User: The target is a DUF306 domain-containing protein from Polaribacter.

Target sequence: MISCGSNSENKKTKSDFLNSVQGTWTVSEIKDITKETLSNHRKTPFIKIEGEKISGNNGCNNYFSSILNIDKKSLEFSHFGETRMMCPDMKISNTFGKSISKIETYTVDKETLTFFNAEGEKVLIFTKR

Starting minibinder: MNKKYIVKVYDEIEGKWHEFEFRTSHFDEDGDDELEYKRGNFDVIIRRLGPDKFEVEVRLKNQ

Structure prediction before any mutation:
Amino acid sequence: MISCGSNSENKKTKSDFLNSVQGTWTVSEIKDITKETLSNHRKTPFIKIEGEKISGNNGCNNYFSSILNIDKKSLEFSHFGETRMMCPDMKISNTFGKSISKIETYTVDKETLTFFNAEGEKVLIFTKR
Amino acid sequence: MNKKYIVKVYDEIEGKWHEFEFRTSHFDEDGDDELEYKRGNFDVIIRRLGPDKFEVEVRLKNQ
């Protein structure tokens, strides 16, 4: 049997990329939100990725979605749904929700998950919980 | 008990179908009888009226 072997040994699948983002990730930076504002907020946003399921809290409301596609650098979510609670300060939750709904690409390493918008700007940075 | 539902909405301006998936567990917190999906052209609001009974409202967002 002759294989062009490098393809099968070097080929990564959707499952491999999906596995790399599994777990619960707590936000550490939100574009256009100062670190002081974020650290003073009562509830820190997080994303929980379980298989293709997305859940979390945006700083006020629970939210949910799913991963439609993922490859080496691209990540596509389904529409985001959320609960409709009202909180005294909606700045963090509104900004987080706007940012996560517009991401197109990501990077992930040992402890850091980063989302980028269509312009290539970092919009959300998470640390593994 | 954690049933999945899908609401499909056709957007004639974009010429596309949109799917909004939710689960009954998404309503399980105190006071959480409504869910919202915010879209560019429209929002979808889902209110739980009973165990398997829902009201779906689609709001056009041009104000």
């Amino acid at each position: 049997m002759i294989s062009c072997g490098s393809n099968s040994e070097n080929k990564k699948t959707k499952s491999d990329f999906l596995n790399s983002v599994q777990g619960t990730w707590t936000v550490s930076e939100i574009k256009d939100i100062t670190k002081e504002t974020l650290s003073n907020h009562r509830k820190t946003p997080f994303i929980k990725i379980e298989g293709e399921k997305i859940s979390g809290n945006n700083g006020c409301n629970n939210y949910f979605s799913s991963i439609l596609n993922i490859d080496k650098k691209s990540l596509e979510f389904s529409h985001f749904g959320e609960t409709r609670m009202m909180c005294p300060d909606m700045k963090i939750s509104n900004t987080f929700g706007k940012s996560i709904s517009k991401i197109e690409t990501y990077t992930v390493d040992k402890e850091t998950l980063t989302f980028f918008n269509a312009e290539g700007e970092k919009v959300l940075i998470f640390t593994k919980r | 008990m954690n049933k999945k539902y899908i609401v499909k909405v056709y957007d004639e301006i974009e010429g596309k179908w949109h799917e909004f998936e939710f689960r009954t567990s998404h309503f399980d917190e105190d006071g959480d009888d409504e869910l919202e999906y915010k879209r560019g052209n429209f929002d979808v609001i889902i209110r739980r009226l009973g165990p398997d009974k829902f009201e779906v409202e689609v709001r056009l967002k041009n104000q």

All structures and binding outcomes here are computed rather than measured.

The first trial makes the binder mutations E19D, D32A and Y37F. E19 grazes target H79, loop residue D32 meets target T83 and M85, and Y37 on strand 3 lies against target F64, H79, F80 and G81. Is weaker binding predicted?

Reply: No, far better binding is predicted, and this becomes the reference. D19 and F37 keep their predecessors' contacts, A32 only brushes target T83, and binder D30 gains contact with target T83 and a hydrogen bond to N62. Shedding polar groups may make the interface easier to bury, but no mutation is isolated.

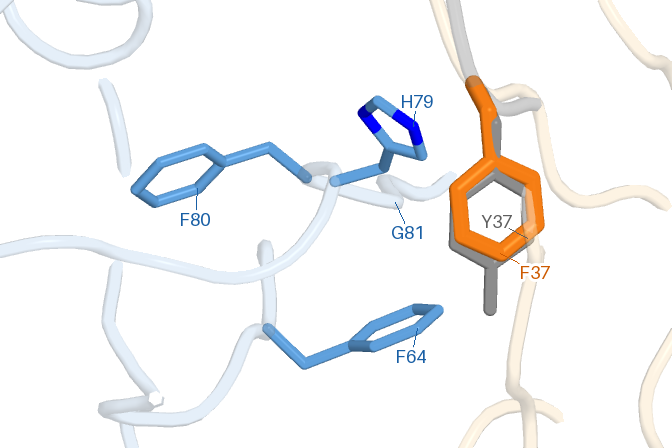
Y37F beside target F64, H79, F80 and G81, with the old side chain gray, the new one orange and target residues blue. In every panel, a dashed line is a polar contact in that particular model; the discussion ignores those that don't recur across predictions.

User: Does D30F, replacing that helix residue beside target N62 and T83, favour binding or disfavour it?

Reply: It is predicted to favour it, and is carried forward. F30 rests against target N62, Y63 and T83. The ring's packing apparently outweighs losing both the hydrogen bond and binder K38's salt bridge to target E82.

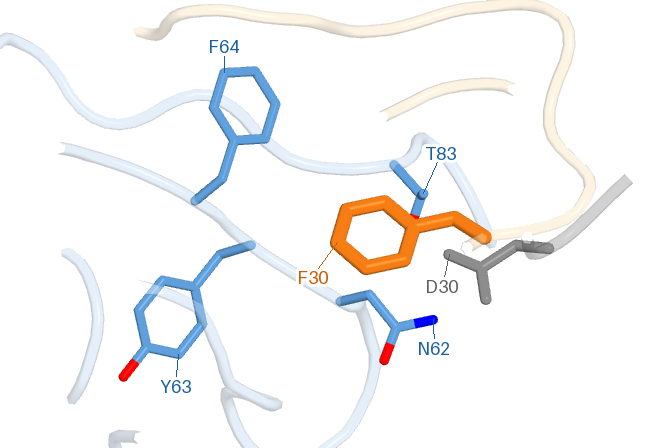
D30F with target N62, Y63, F64 and T83.

User: Evaluate H26Y, E36Q and G40E together. Helix residue H26 touches target F64, E36 on strand 3 pairs with target E82's backbone and salt-bridges R84, and loop residue G40 has no lasting contact.

Reply: This variant probably outperforms the reference, and replaces it. Y26 adds contact with target K53. Q36 keeps the backbone pairing and hydrogen-bonds to target E82 and R84, while E40 stays unengaged. Binder E21 now bonds to target S66, binder E29 salt-bridges target K53, and binder F30 trades target Y63 for F64. The wider polar network may help, though no single mutation can be credited.

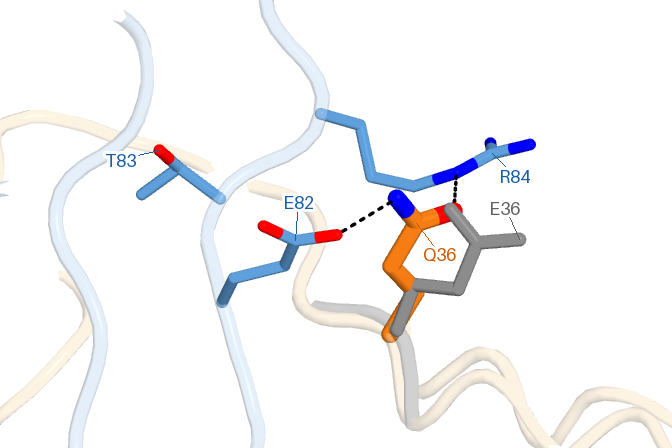
E36Q with target E82, T83 and R84.

User: Binder L35, on strand 3, sits against target F64 and T83. Does L35F make a better or a worse binder?

Reply: Neither; predicted binding stays comparable, so the reference stands. F35 additionally reaches target E82, but binder F30 loses target T83, perhaps an even exchange.

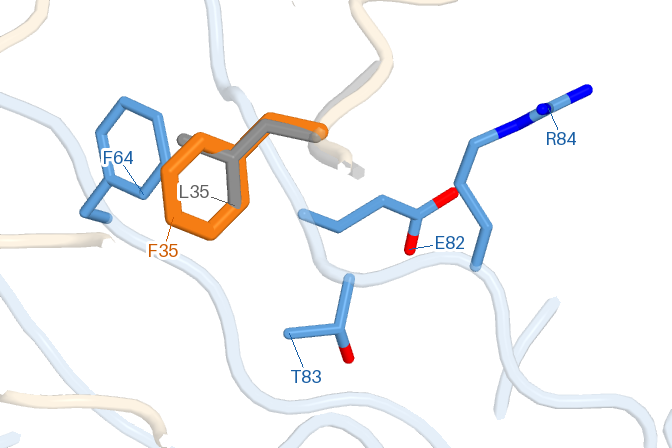
L35F with target F64, E82, T83 and R84.

User: Could H18T, A32H and L35Y weaken the interaction? H18 on strand 2 hydrogen-bonds to target H79, A32 touches target T83, and L35 meets target F64 and T83.

Reply: Yes, they are expected to weaken it greatly. T18 touches target H79 without the hydrogen bond, H32 adds target M85, and Y35 adds target E82. Since phenylalanine is tolerated at 35, ring size alone seems an unlikely cause. The lost bond, the tyrosine hydroxyl or the bulkier loop could be responsible.

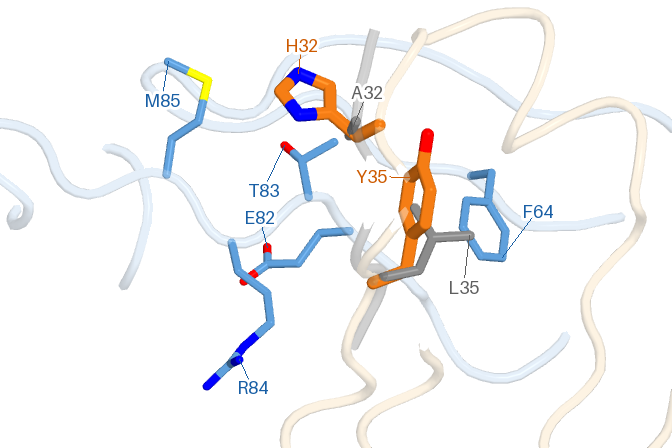
L35Y and A32H with target F64, E82, T83, R84 and M85.

User: Imagine the reference with F30I, E34L and L35I. F30 covers target N62, F64 and T83, L35 shares the last two, and E34 on strand 3 salt-bridges target R84. How would affinity compare?

Reply: Predicted affinity is lower. I30 retains only target T83, L34 touches target R84 without the charge pairing, and I35 swaps target T83 for E82. Binder Y26 also loses target K53. Thinner packing plausibly contributes.

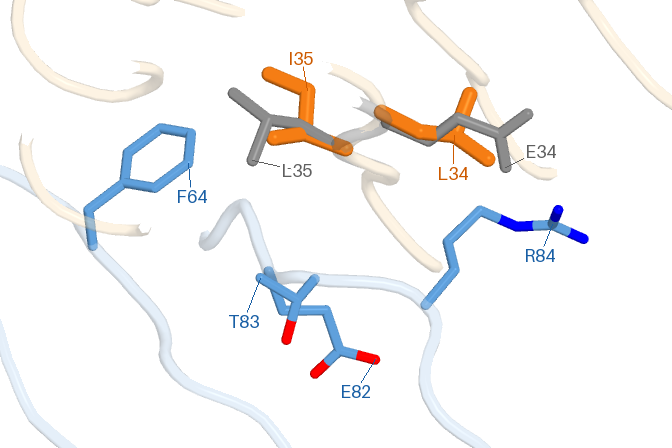
L35I and E34L with target F64, E82, T83 and R84.

User: Is weaker binding expected from Y26H, E29D and Q36E? Y26 touches target K53 and F64, helix residue E29 salt-bridges target K53, and Q36 hydrogen-bonds to target E82 and R84.

Reply: No, comparable binding is expected, and the reference stays. The contacts with target K53 and S66 disappear, while E36 keeps the backbone pairing and regains its salt bridge to target R84. Undoing two earlier mutations costs little here, so the source of that earlier gain remains unclear.

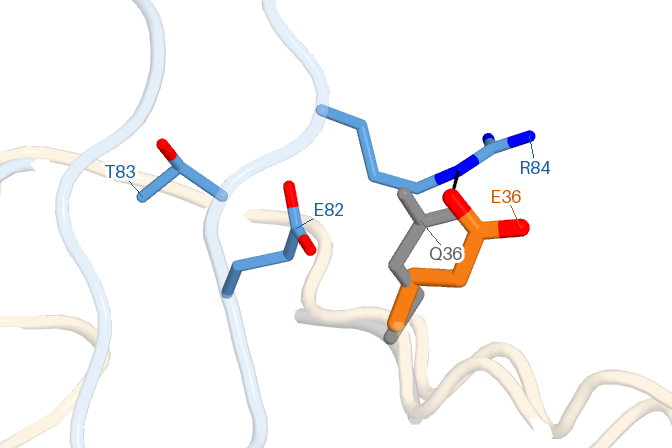
Q36E with target E82, T83 and R84.

User: On binder strand 2, F20 leans on target H79 and E21 bonds to target S66, while on strand 3, E34 pairs with target R84. Do F20S, E21Q and E34N favour binding or disfavour it?

Reply: They disfavour it in the predictions. Both S20 and binder H18 lose target H79. Q21 keeps its bond and adds target S78, while N34 touches target R84 without a salt bridge. Uncovering H79 is a plausible cause.

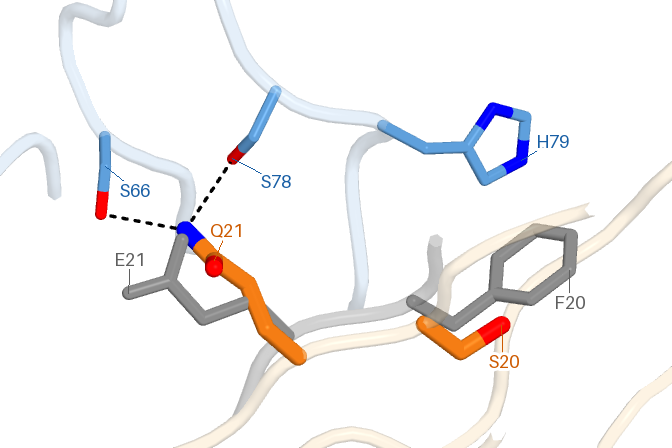
E21Q and F20S with target S66, S78 and H79.

User: Evaluate F30W, Q36Y and I45D. F30 contacts target N62, F64 and T83, Q36 bonds to target E82 and R84, and I45 on strand 4 touches target R84.

Reply: The variant probably underperforms the reference by a wide margin. No reliable bound arrangement emerges, so contacts cannot explain it. Crowding by larger rings or a new charge at 45 are possibilities.

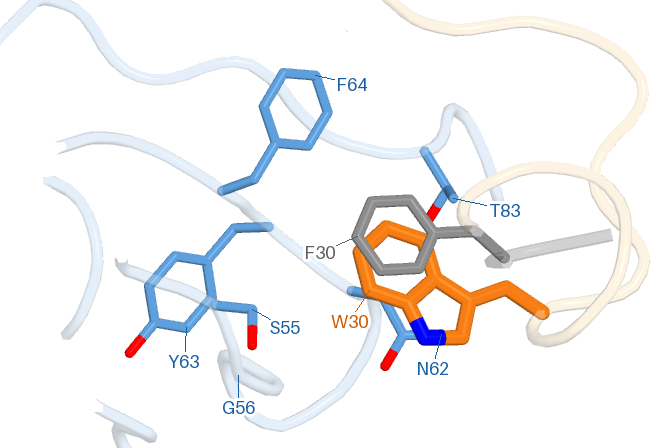
F30W with target S55, G56, N62, Y63, F64 and T83.

User: Binder L60, on strand 5, makes no persistent target contact. Does L60P give a better or a worse binder?

Reply: Neither; it is modelled as comparable and is not kept. Proline can disrupt strands, but P60 lies near the chain's end and also stays off the target, which may explain the tolerance.

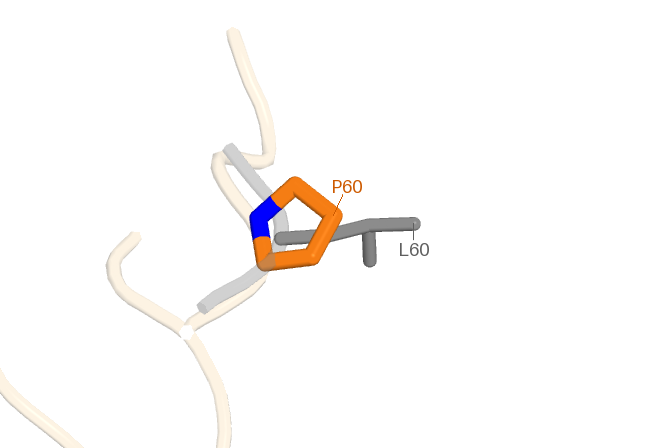
L60P, with no target residue near enough to draw.

User: Could F30D, removing the ring beside target N62, F64 and T83, weaken the interaction?

Reply: Yes, it is predicted to weaken it severely, and the binder can no longer be placed with confidence. This lone mutation suggests the ring's packing is important, although it is unclear why earlier designs hold a pose with D30.

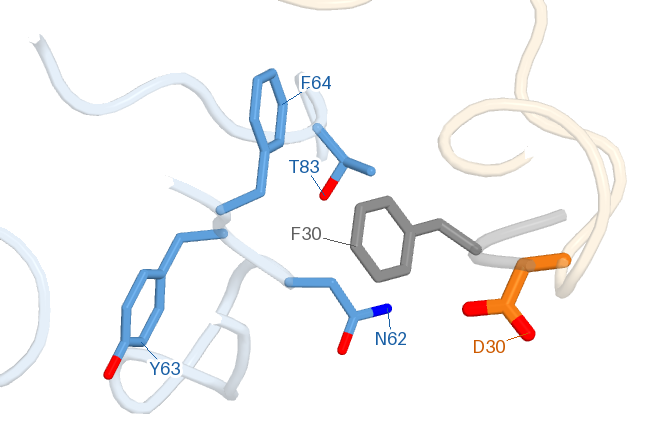
F30D, overlaid on the earlier design's pose, with target N62, Y63, F64 and T83.

User: Imagine only L35Q, replacing the leucine against target F64 and T83. How would affinity compare?

Reply: Lower affinity is expected. Q35 keeps target F64 but loses T83, while binder F30 picks up target Y63. A polar amide probably suits this spot beside an aromatic ring less well than leucine.

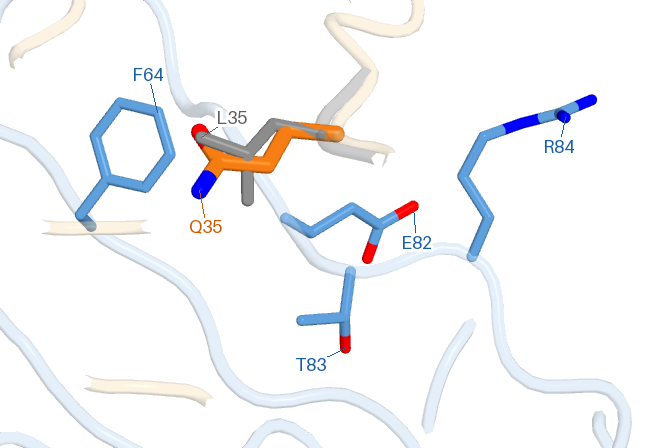
L35Q with target F64, E82, T83 and R84.

User: Is weaker binding predicted for H18T, F30Y and I45W together? H18 bonds to target H79, F30 covers target N62, F64 and T83, and I45 meets target R84.

Reply: Yes, far weaker binding is predicted. T18 loses the hydrogen bond, Y30 loses target F64, and W45 still touches target R84. Binder E21 and Q36 lose hydrogen bonds to target S66 and R84, and binder Y26 leaves target K53. H18T appears in two large drops, which casts suspicion on it without isolating it.

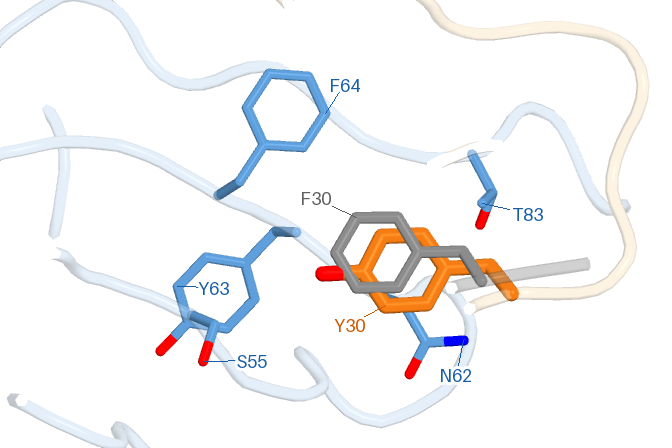
F30Y with target S55, N62, Y63, F64 and T83.

User: Do F30Y, E34N and L35F favour binding or disfavour it? F30 and L35 share target F64 and T83, F30 also meets target N62, and E34 salt-bridges target R84.

Reply: Neither, the predictions suggest, so the reference remains. Y30 keeps all three contacts and adds target Y63, hydrogen-bonding to its backbone. N34 hydrogen-bonds to target R84, and F35 adds target E82. Tyrosine thus seems acceptable at 30, and the salt bridge replaceable, in this combination.

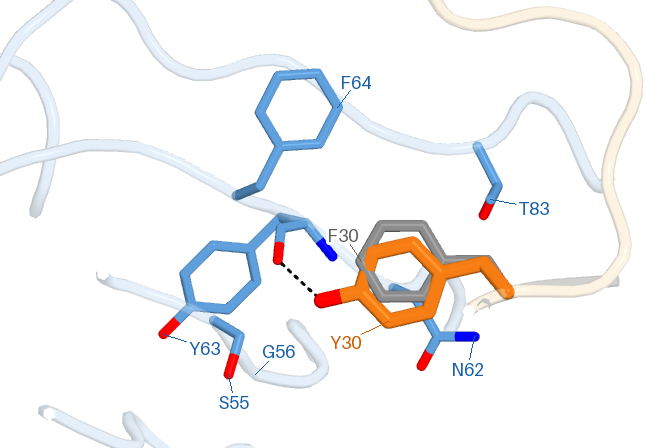
F30Y with target S55, G56, N62, Y63, F64 and T83.

User: Evaluate D19N, F22N and L35A. On strand 2, D19 skims target H79 and F22 touches target F64, while L35 meets target F64 and T83.

Reply: This probably underperforms the reference. N19 and N22 keep those partners, A35 loses target T83, and binder F30 adds target Y63. Less hydrophobic bulk around target F64 is the likely cost.

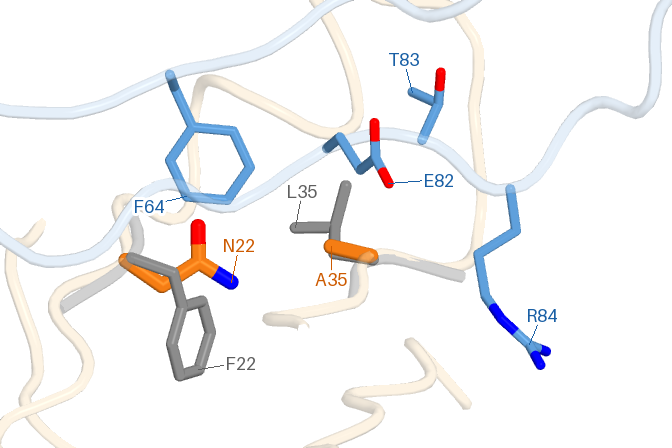
L35A and F22N with target F64, E82, T83 and R84.

User: Does F20Y, changing the ring against target H79, make a better or a worse binder?

Reply: Neither; computed binding is comparable. Y20 still rests on target H79, and its hydroxyl appears to add nothing.

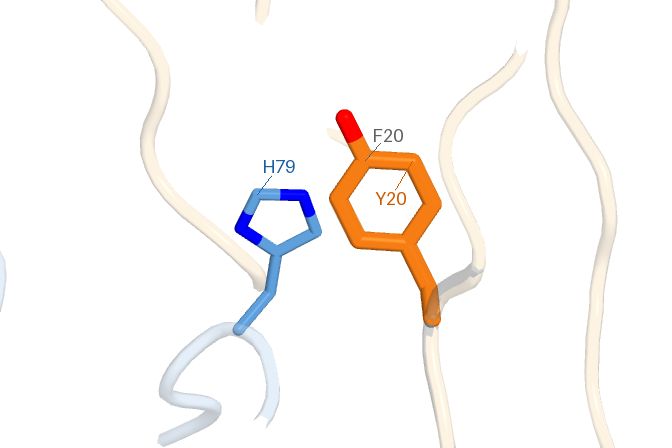
F20Y with target H79.

User: Which design ranks best overall?

Reply: The one carrying E19D, H26Y, D30F, D32A, E36Q, Y37F and G40E. It has a confidently modelled interface and is predicted to bind far better than the start.

Its sequence: MNKKYIVKVYDEIEGKWHDFEFRTSYFDEFGADELQFKRENFDVIIRRLGPDKFEVEVRLKNQ

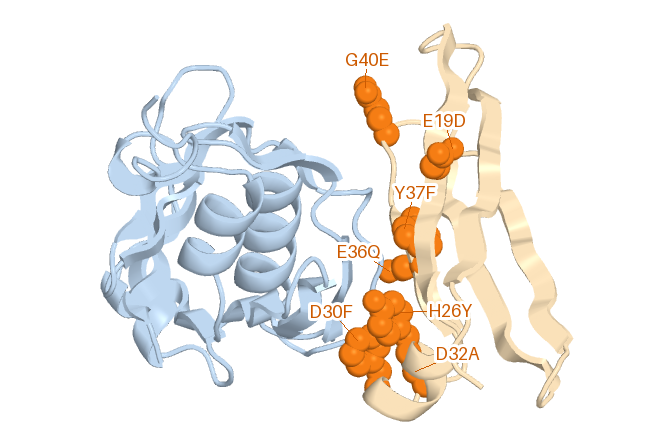
The final complex, with the target pale blue, the binder pale orange and side chains that differ from the start as orange spheres.

User: What does this target want from a binder?

Reply: The predictions favour hydrophobic packing around target F64 and T83. The clearest preferences are phenylalanine at binder position 30, with tyrosine tolerated in one combination, and leucine or phenylalanine at 35. Binder F22, Y26 and F37 complete the cluster around target F64.

Less certainly, they favour holding target H79 with a hydrogen-bonding histidine at binder position 18 and an aromatic ring at 20. Binder strand 3 pairs with target E82's backbone through position 36, and acidic or amide side chains at 34 and 36 can engage target R84.

They disfavour aspartate at 30 and glutamine at 35. Combined mutations also caution against threonine at 18, small polar residues at 20 or 22, isoleucine at 30, alanine at 35, and aspartate or tryptophan at 45.